Scientist: The target is the endoribonuclease YoeB from Cyanobacteriota: MPKGKKRKNKKQPPSSESNQPSSYSLAPVFHEQFKEDLRWWAANNQKIYDKVFDLIEDILDGDPFTGKGHPEPLKYMNYSGVWSRRIDQEHRIVYRVHNQKIHFLQGRYHY

The starting binder is a nanobody, numbered sequentially along its chain: QVQLQESGGGLVQAGESLRLSCAASGGTEGLDALGWFRQAPGKEREFVASIFLFTDSTYAMDFVKGRFTISRDNSKNTLYLQMNSLKPEDTAVYYCAALLLGDGSYSAENAAYWGQGTQVTVSS

Which site are we discussing?

Colleague: A target surface of strand residues such as Arg96, Lys101 and Leu105, loop residues including Tyr76 and Tyr79, and helical Glu32 and Gln33. The starting nanobody has no reliable placement on YoeB. All structures and binding effects here are predictions, so experiments might disagree.

Scientist: Does the first trial, G30I, D32G and L101G, retain less affinity than the start?

Colleague: Yes, it is predicted to retain less. Neither design docks convincingly, so contacts cannot explain the effect of these CDR1 and CDR3 substitutions. The start remains the incumbent.

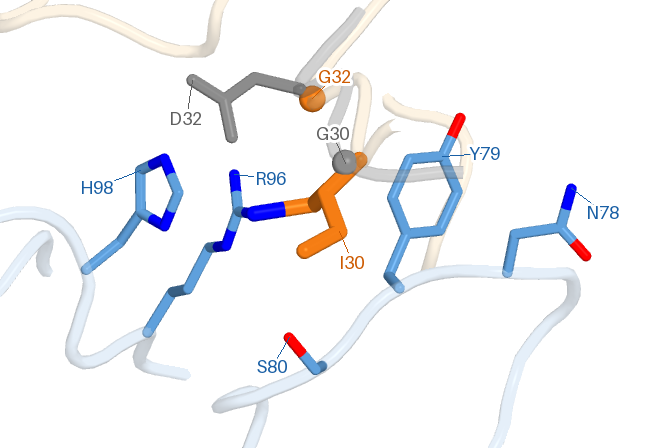
G30I and D32G near target Asn78, Tyr79 and Arg96, with old side chains gray, new ones orange and target residues blue. Each close-up shows one of several predicted models, with close polar atoms joined by dashes; the discussion ignores those that don't recur across predictions.

Scientist: Should I worry about F52K in CDR2 with G104S in CDR3?

Colleague: Yes, binding is predicted to worsen. Trading an aromatic ring for a charge may remove useful nonpolar surface, but again there is no dependable pose to interpret.

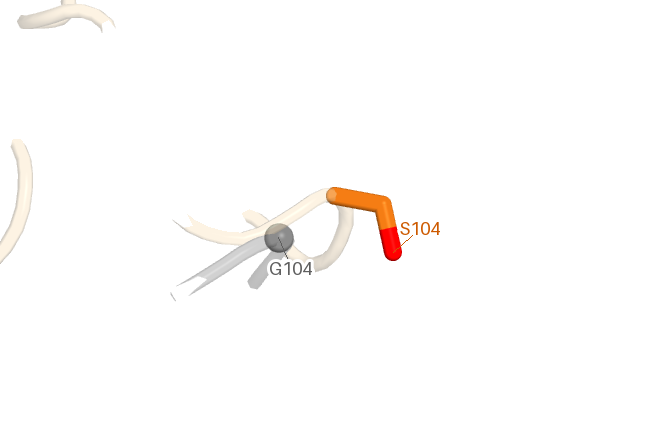
G104S, with no target residue close enough to draw.

Scientist: Is E29R with T55I expected to enhance or reduce affinity?

Colleague: It is expected to enhance it greatly, and this becomes the incumbent. A credible pose emerges, with Ile55 in CDR2 against target Val94 and Leu105, while Arg29 in CDR1 finds no steady partner. Isoleucine plausibly suits that greasy patch better than polar threonine, although the substitutions arrive together.

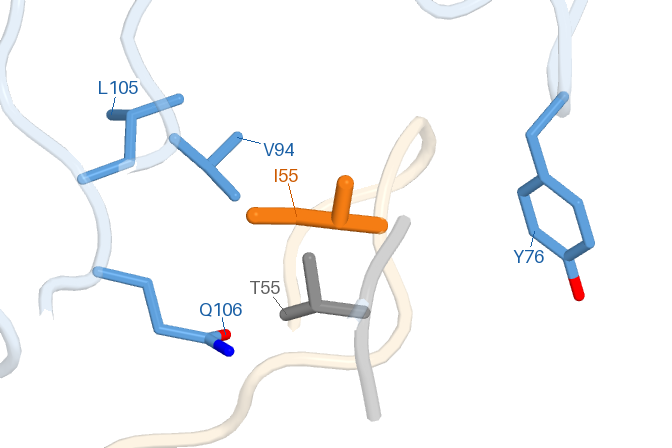
T55I beside target Tyr76, Val94, Leu105 and Gln106.

Scientist: Does L53Y with G104P hold less affinity than that incumbent?

Colleague: Yes, far less in the prediction. Binder Leu53 rests against target Tyr79 beforehand, and Gly104 grazes target Val29 and His31; afterward the placement is uncertain. Tyrosine may crowd the interface, or proline may distort CDR3.

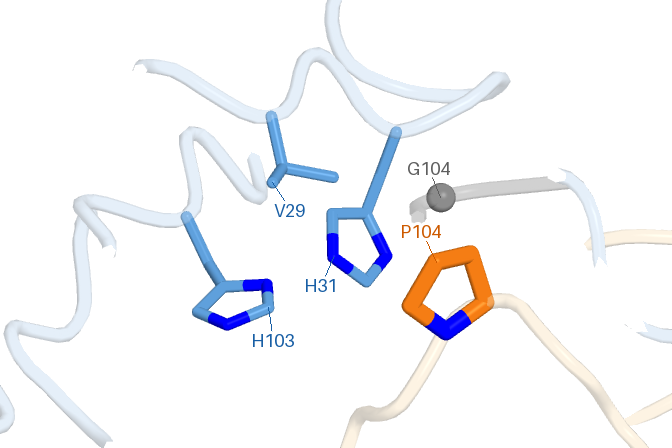
G104P near target Val29, His31 and His103.

Scientist: Might L31M with A111V damage binding?

Colleague: No, predicted binding is about the same, and the incumbent stays. CDR1 residue 31 keeps its hydrogen bond to target Tyr79 through the backbone, which methionine supplies just as leucine does. CDR3 residue 111 has no steady contact either way. Binder Leu101 stops packing against target His31, without evident net cost.

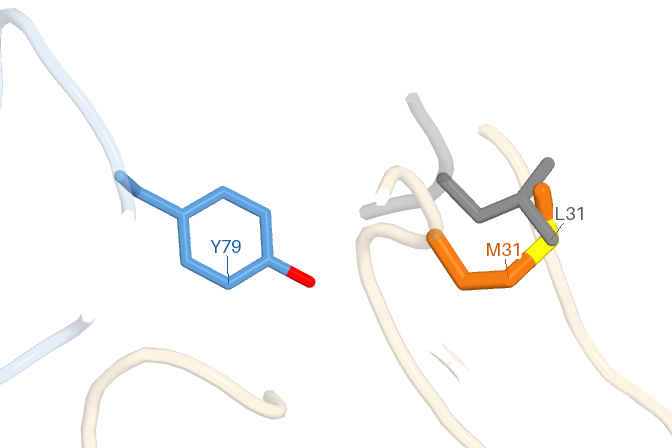
L31M beside target Tyr79.

Scientist: Should T28I with G102P raise or lower affinity?

Colleague: Neither is expected, so they are not kept. Binder residue 28 only brushes target Tyr79 in both designs. In CDR3, Pro102 replaces glycine's glancing contacts with a backbone hydrogen bond to target Lys101, apparently without overall benefit.

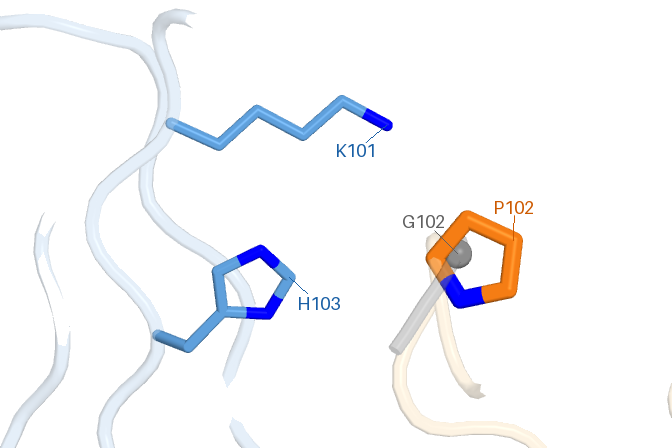
G102P beside target Lys101 and His103.

Scientist: Does D32A with D103F lose affinity relative to the incumbent?

Colleague: Yes, the predicted loss is large. Alanine cannot make the salt bridge from binder Asp32 to target Arg96, and phenylalanine adds bulk where Asp103 only skims target Val29. Either could explain why no reliable pose remains.

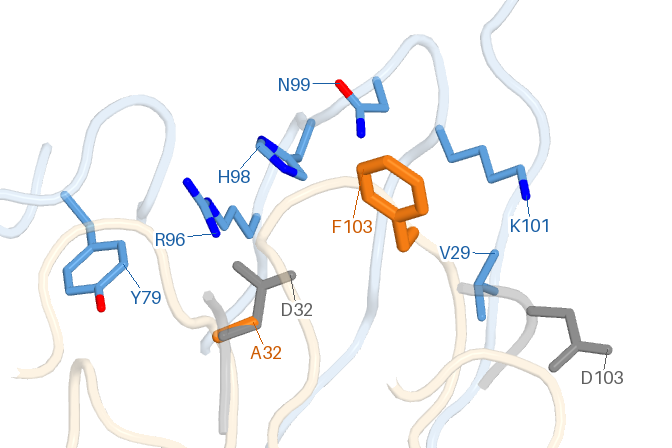
D32A and D103F near target Val29, Arg96 and Lys101.

Scientist: I'm worried D56S, Y59W and Y106Q might wreck binding. Should I be?

Colleague: Yes, predicted binding worsens sharply, and docking becomes uncertain. In the incumbent, Tyr59 in CDR2 lies against target Glu32, Gln33 and Glu36, and Tyr106 in CDR3 also meets Glu32. Binder Asp56 has no steady partner, so I suspect the disturbed ring packing against that helix.

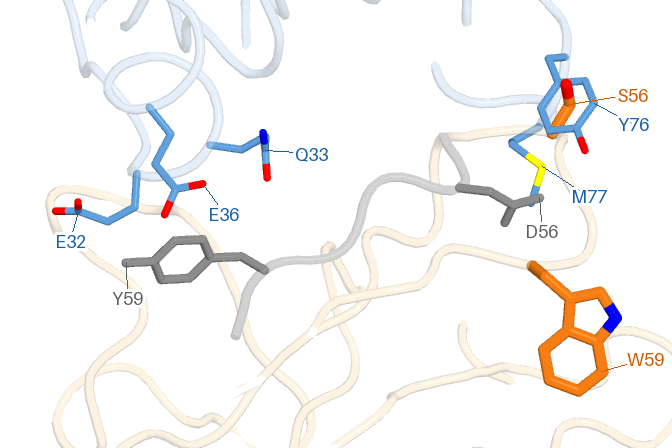
Y59W and D56S with target Glu32, Gln33, Glu36 and Tyr76.

Scientist: Are T28V, F54L and G102D together expected to enhance or reduce affinity?

Colleague: They are expected to enhance it, and all three carry forward. Binder Asp102 goes beyond glycine's light touches, engaging target Lys101 through packing, a backbone hydrogen bond and a salt bridge. In CDR2, Leu54 keeps phenylalanine's contacts with target Tyr79 and Leu105, trading Val82 and Arg96 for Tyr76. Binder Val28 has no steady contact.

Elsewhere, binder Arg29 reaches target Asn78, and binder Asp62 leaves the like charge of target Glu36. Binder Ile55 loses target Val94, and binder Ser57 loses its hydrogen bond to target Gln106. Better charge pairing may help, but no substitution is isolated.

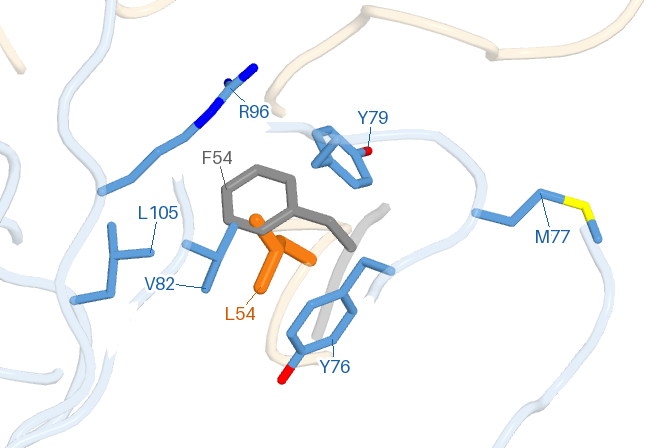
F54L among target Tyr76, Tyr79, Val82, Arg96 and Leu105.

Scientist: Does G30K with D56P retain less affinity than this new incumbent?

Colleague: Yes, much less is predicted, with no trustworthy pose. Binder Gly30 only grazes target Asn78 and binder Asp56 lacks a stable contact, so contacts explain little. Removing glycine or adding proline could alter the loops' shapes.

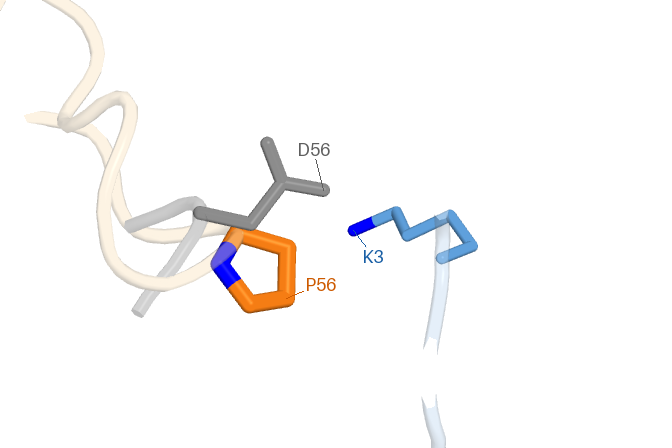
D56P with target Lys3.

Scientist: Should I be concerned about R29E, L54F and D102G?

Colleague: Yes, computed binding weakens. Binder Gly102 keeps the backbone hydrogen bond to target Lys101 but loses the packing and salt bridge, while Glu29 merely brushes target Asn78. Binder Phe54 adds target Val82 and a backbone hydrogen bond to Tyr76, and binder Ile55 and Ser57 also gain contacts. Those gains apparently fail to compensate.

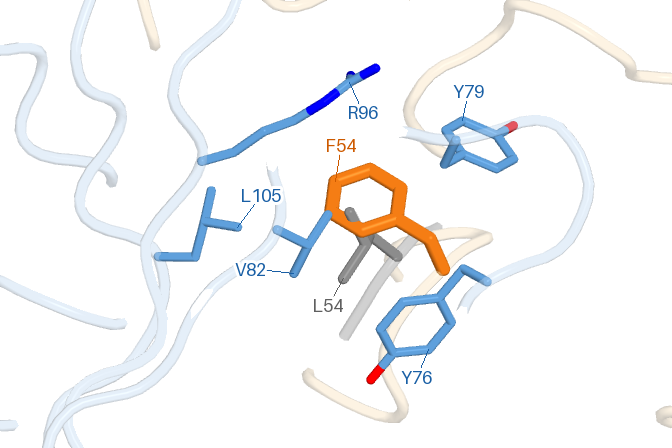
L54F among target Tyr76, Tyr79, Val82 and Leu105.

Scientist: Which way should L54F with I55T move affinity?

Colleague: A steep reduction is expected. The pose shifts, and binder Thr55 only skims target Val94 and Tyr111, whereas isoleucine sits against Gln33 and Leu105. Binder Phe54 swaps target Tyr76 for Val82 and Arg96. Since an earlier incumbent accommodates Phe54, the lost nonpolar packing at 55 is the likelier cause.

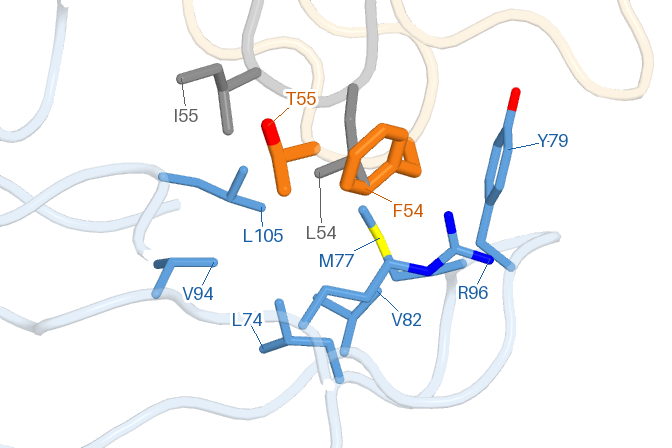
L54F and I55T with target Tyr79, Val82, Val94, Arg96 and Leu105.

Scientist: Does the S57L, Y59N and L101Y variant keep less affinity?

Colleague: Yes, far less by prediction, and its placement is unreliable. In the incumbent, Ser57 meets target Gln33, Tyr59 meets target Glu32, and Leu101 grazes target His31 and His103. Losing the ring at 59 or enlarging the other two could spoil the fit.

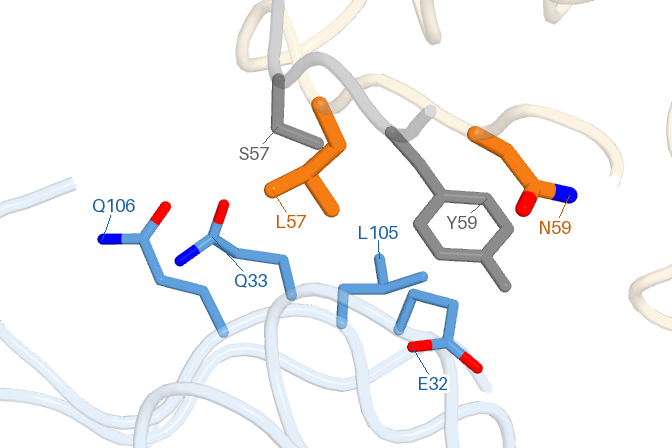
S57L and Y59N near target Glu32, Gln33, Leu105 and Gln106.

Scientist: Is L31V with I55S cause for worry?

Colleague: Yes, modelled binding falls sharply. Binder Val31 preserves the backbone bond to target Tyr79, but Ser55 gives up isoleucine's packing and only brushes target Gln106. Binder Leu54 also loses target Leu105. Serine seems too small and polar for this patch.

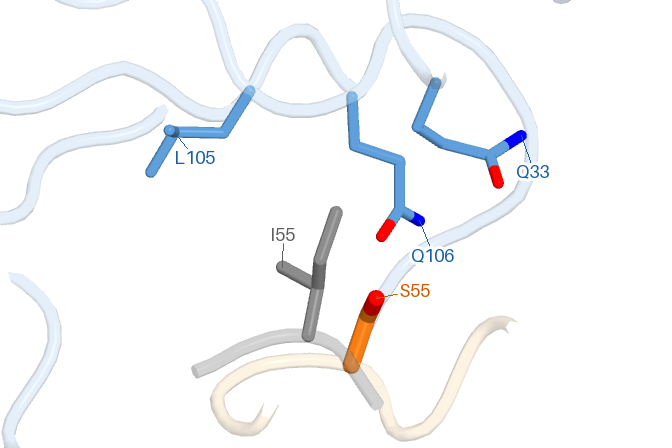
I55S beside target Gln33, Leu105 and Gln106.

Scientist: Would L31M, D32Q and Y59H enhance or reduce affinity?

Colleague: They are expected to reduce it greatly, leaving no convincing pose. Met31 appears tolerated in an earlier trial, which points toward the others. Binder Asp32 now only grazes target Arg96, though its charge may still help, and histidine may cover target Glu32 less well than tyrosine.

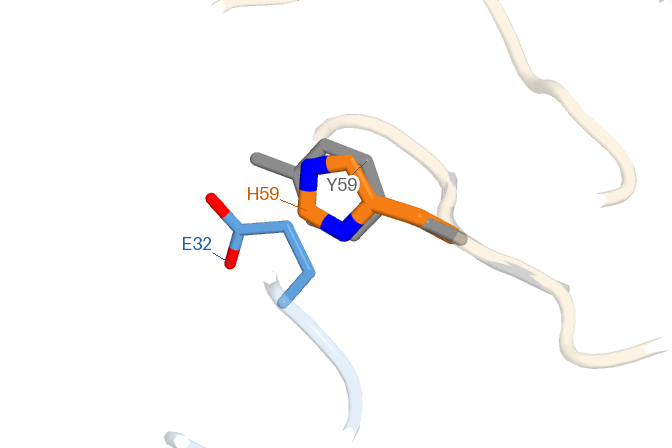
Y59H beside target Glu32.

Scientist: Does the L31I, L53M and I55G variant retain less affinity?

Colleague: Yes, predicted affinity is far lower. Binder Ile31 loses the backbone bond to target Tyr79, which residue 53 touches lightly either way. Gly55 has no side chain to pack, and binder Leu54 and Arg29 lose target Leu105 and Asn78, respectively. A new hydrogen bond between the backbones of binder Gly104 and target Glu32 seems insufficient to offset this.

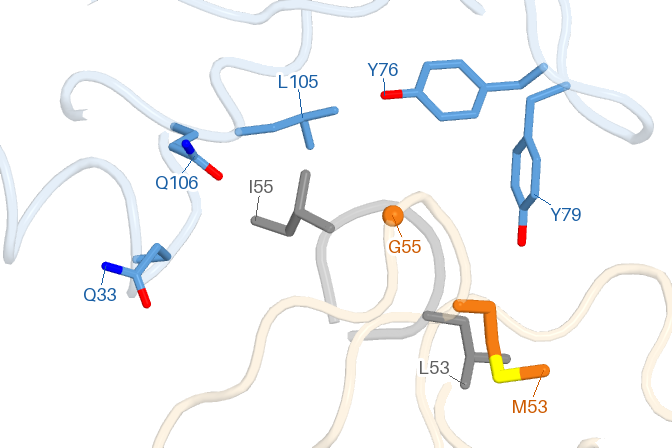
I55G and L53M with target Gln33, Tyr76, Tyr79 and Leu105.

Scientist: Which design is best overall?

Colleague: The one carrying T28V, E29R, F54L, T55I and G102D. It is predicted to bind far better than the start, with moderate confidence in its interface. Its sequence is: QVQLQESGGGLVQAGESLRLSCAASGGVRGLDALGWFRQAPGKEREFVASIFLLIDSTYAMDFVKGRFTISRDNSKNTLYLQMNSLKPEDTAVYYCAALLLDDGSYSAENAAYWGQGTQVTVSS

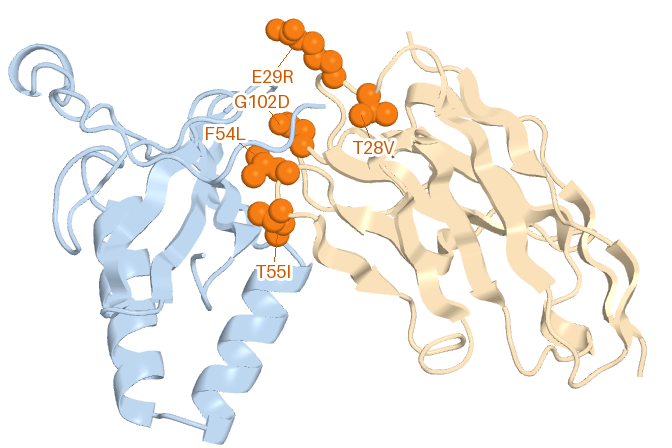
The final complex, with the target pale blue, the binder pale orange and side chains differing from the start as orange spheres.

Scientist: What does this target want from a binder?

Colleague: The predictions favor nonpolar CDR2 side chains around target Leu105: Phe52, Ile55 and Leu54, which also reaches target Tyr76 and Tyr79. Around them, they favor binder Tyr59 and Tyr106 against target Glu32, an acidic residue 102 facing target Lys101, Arg29 against target Asn78, and a backbone hydrogen bond from residue 31 to target Tyr79.

They argue against a small or polar residue at binder position 55, neutralizing Asp32, replacing Tyr59, and proline at 56 or 104. Every trial combines substitutions, so each preference remains an inference.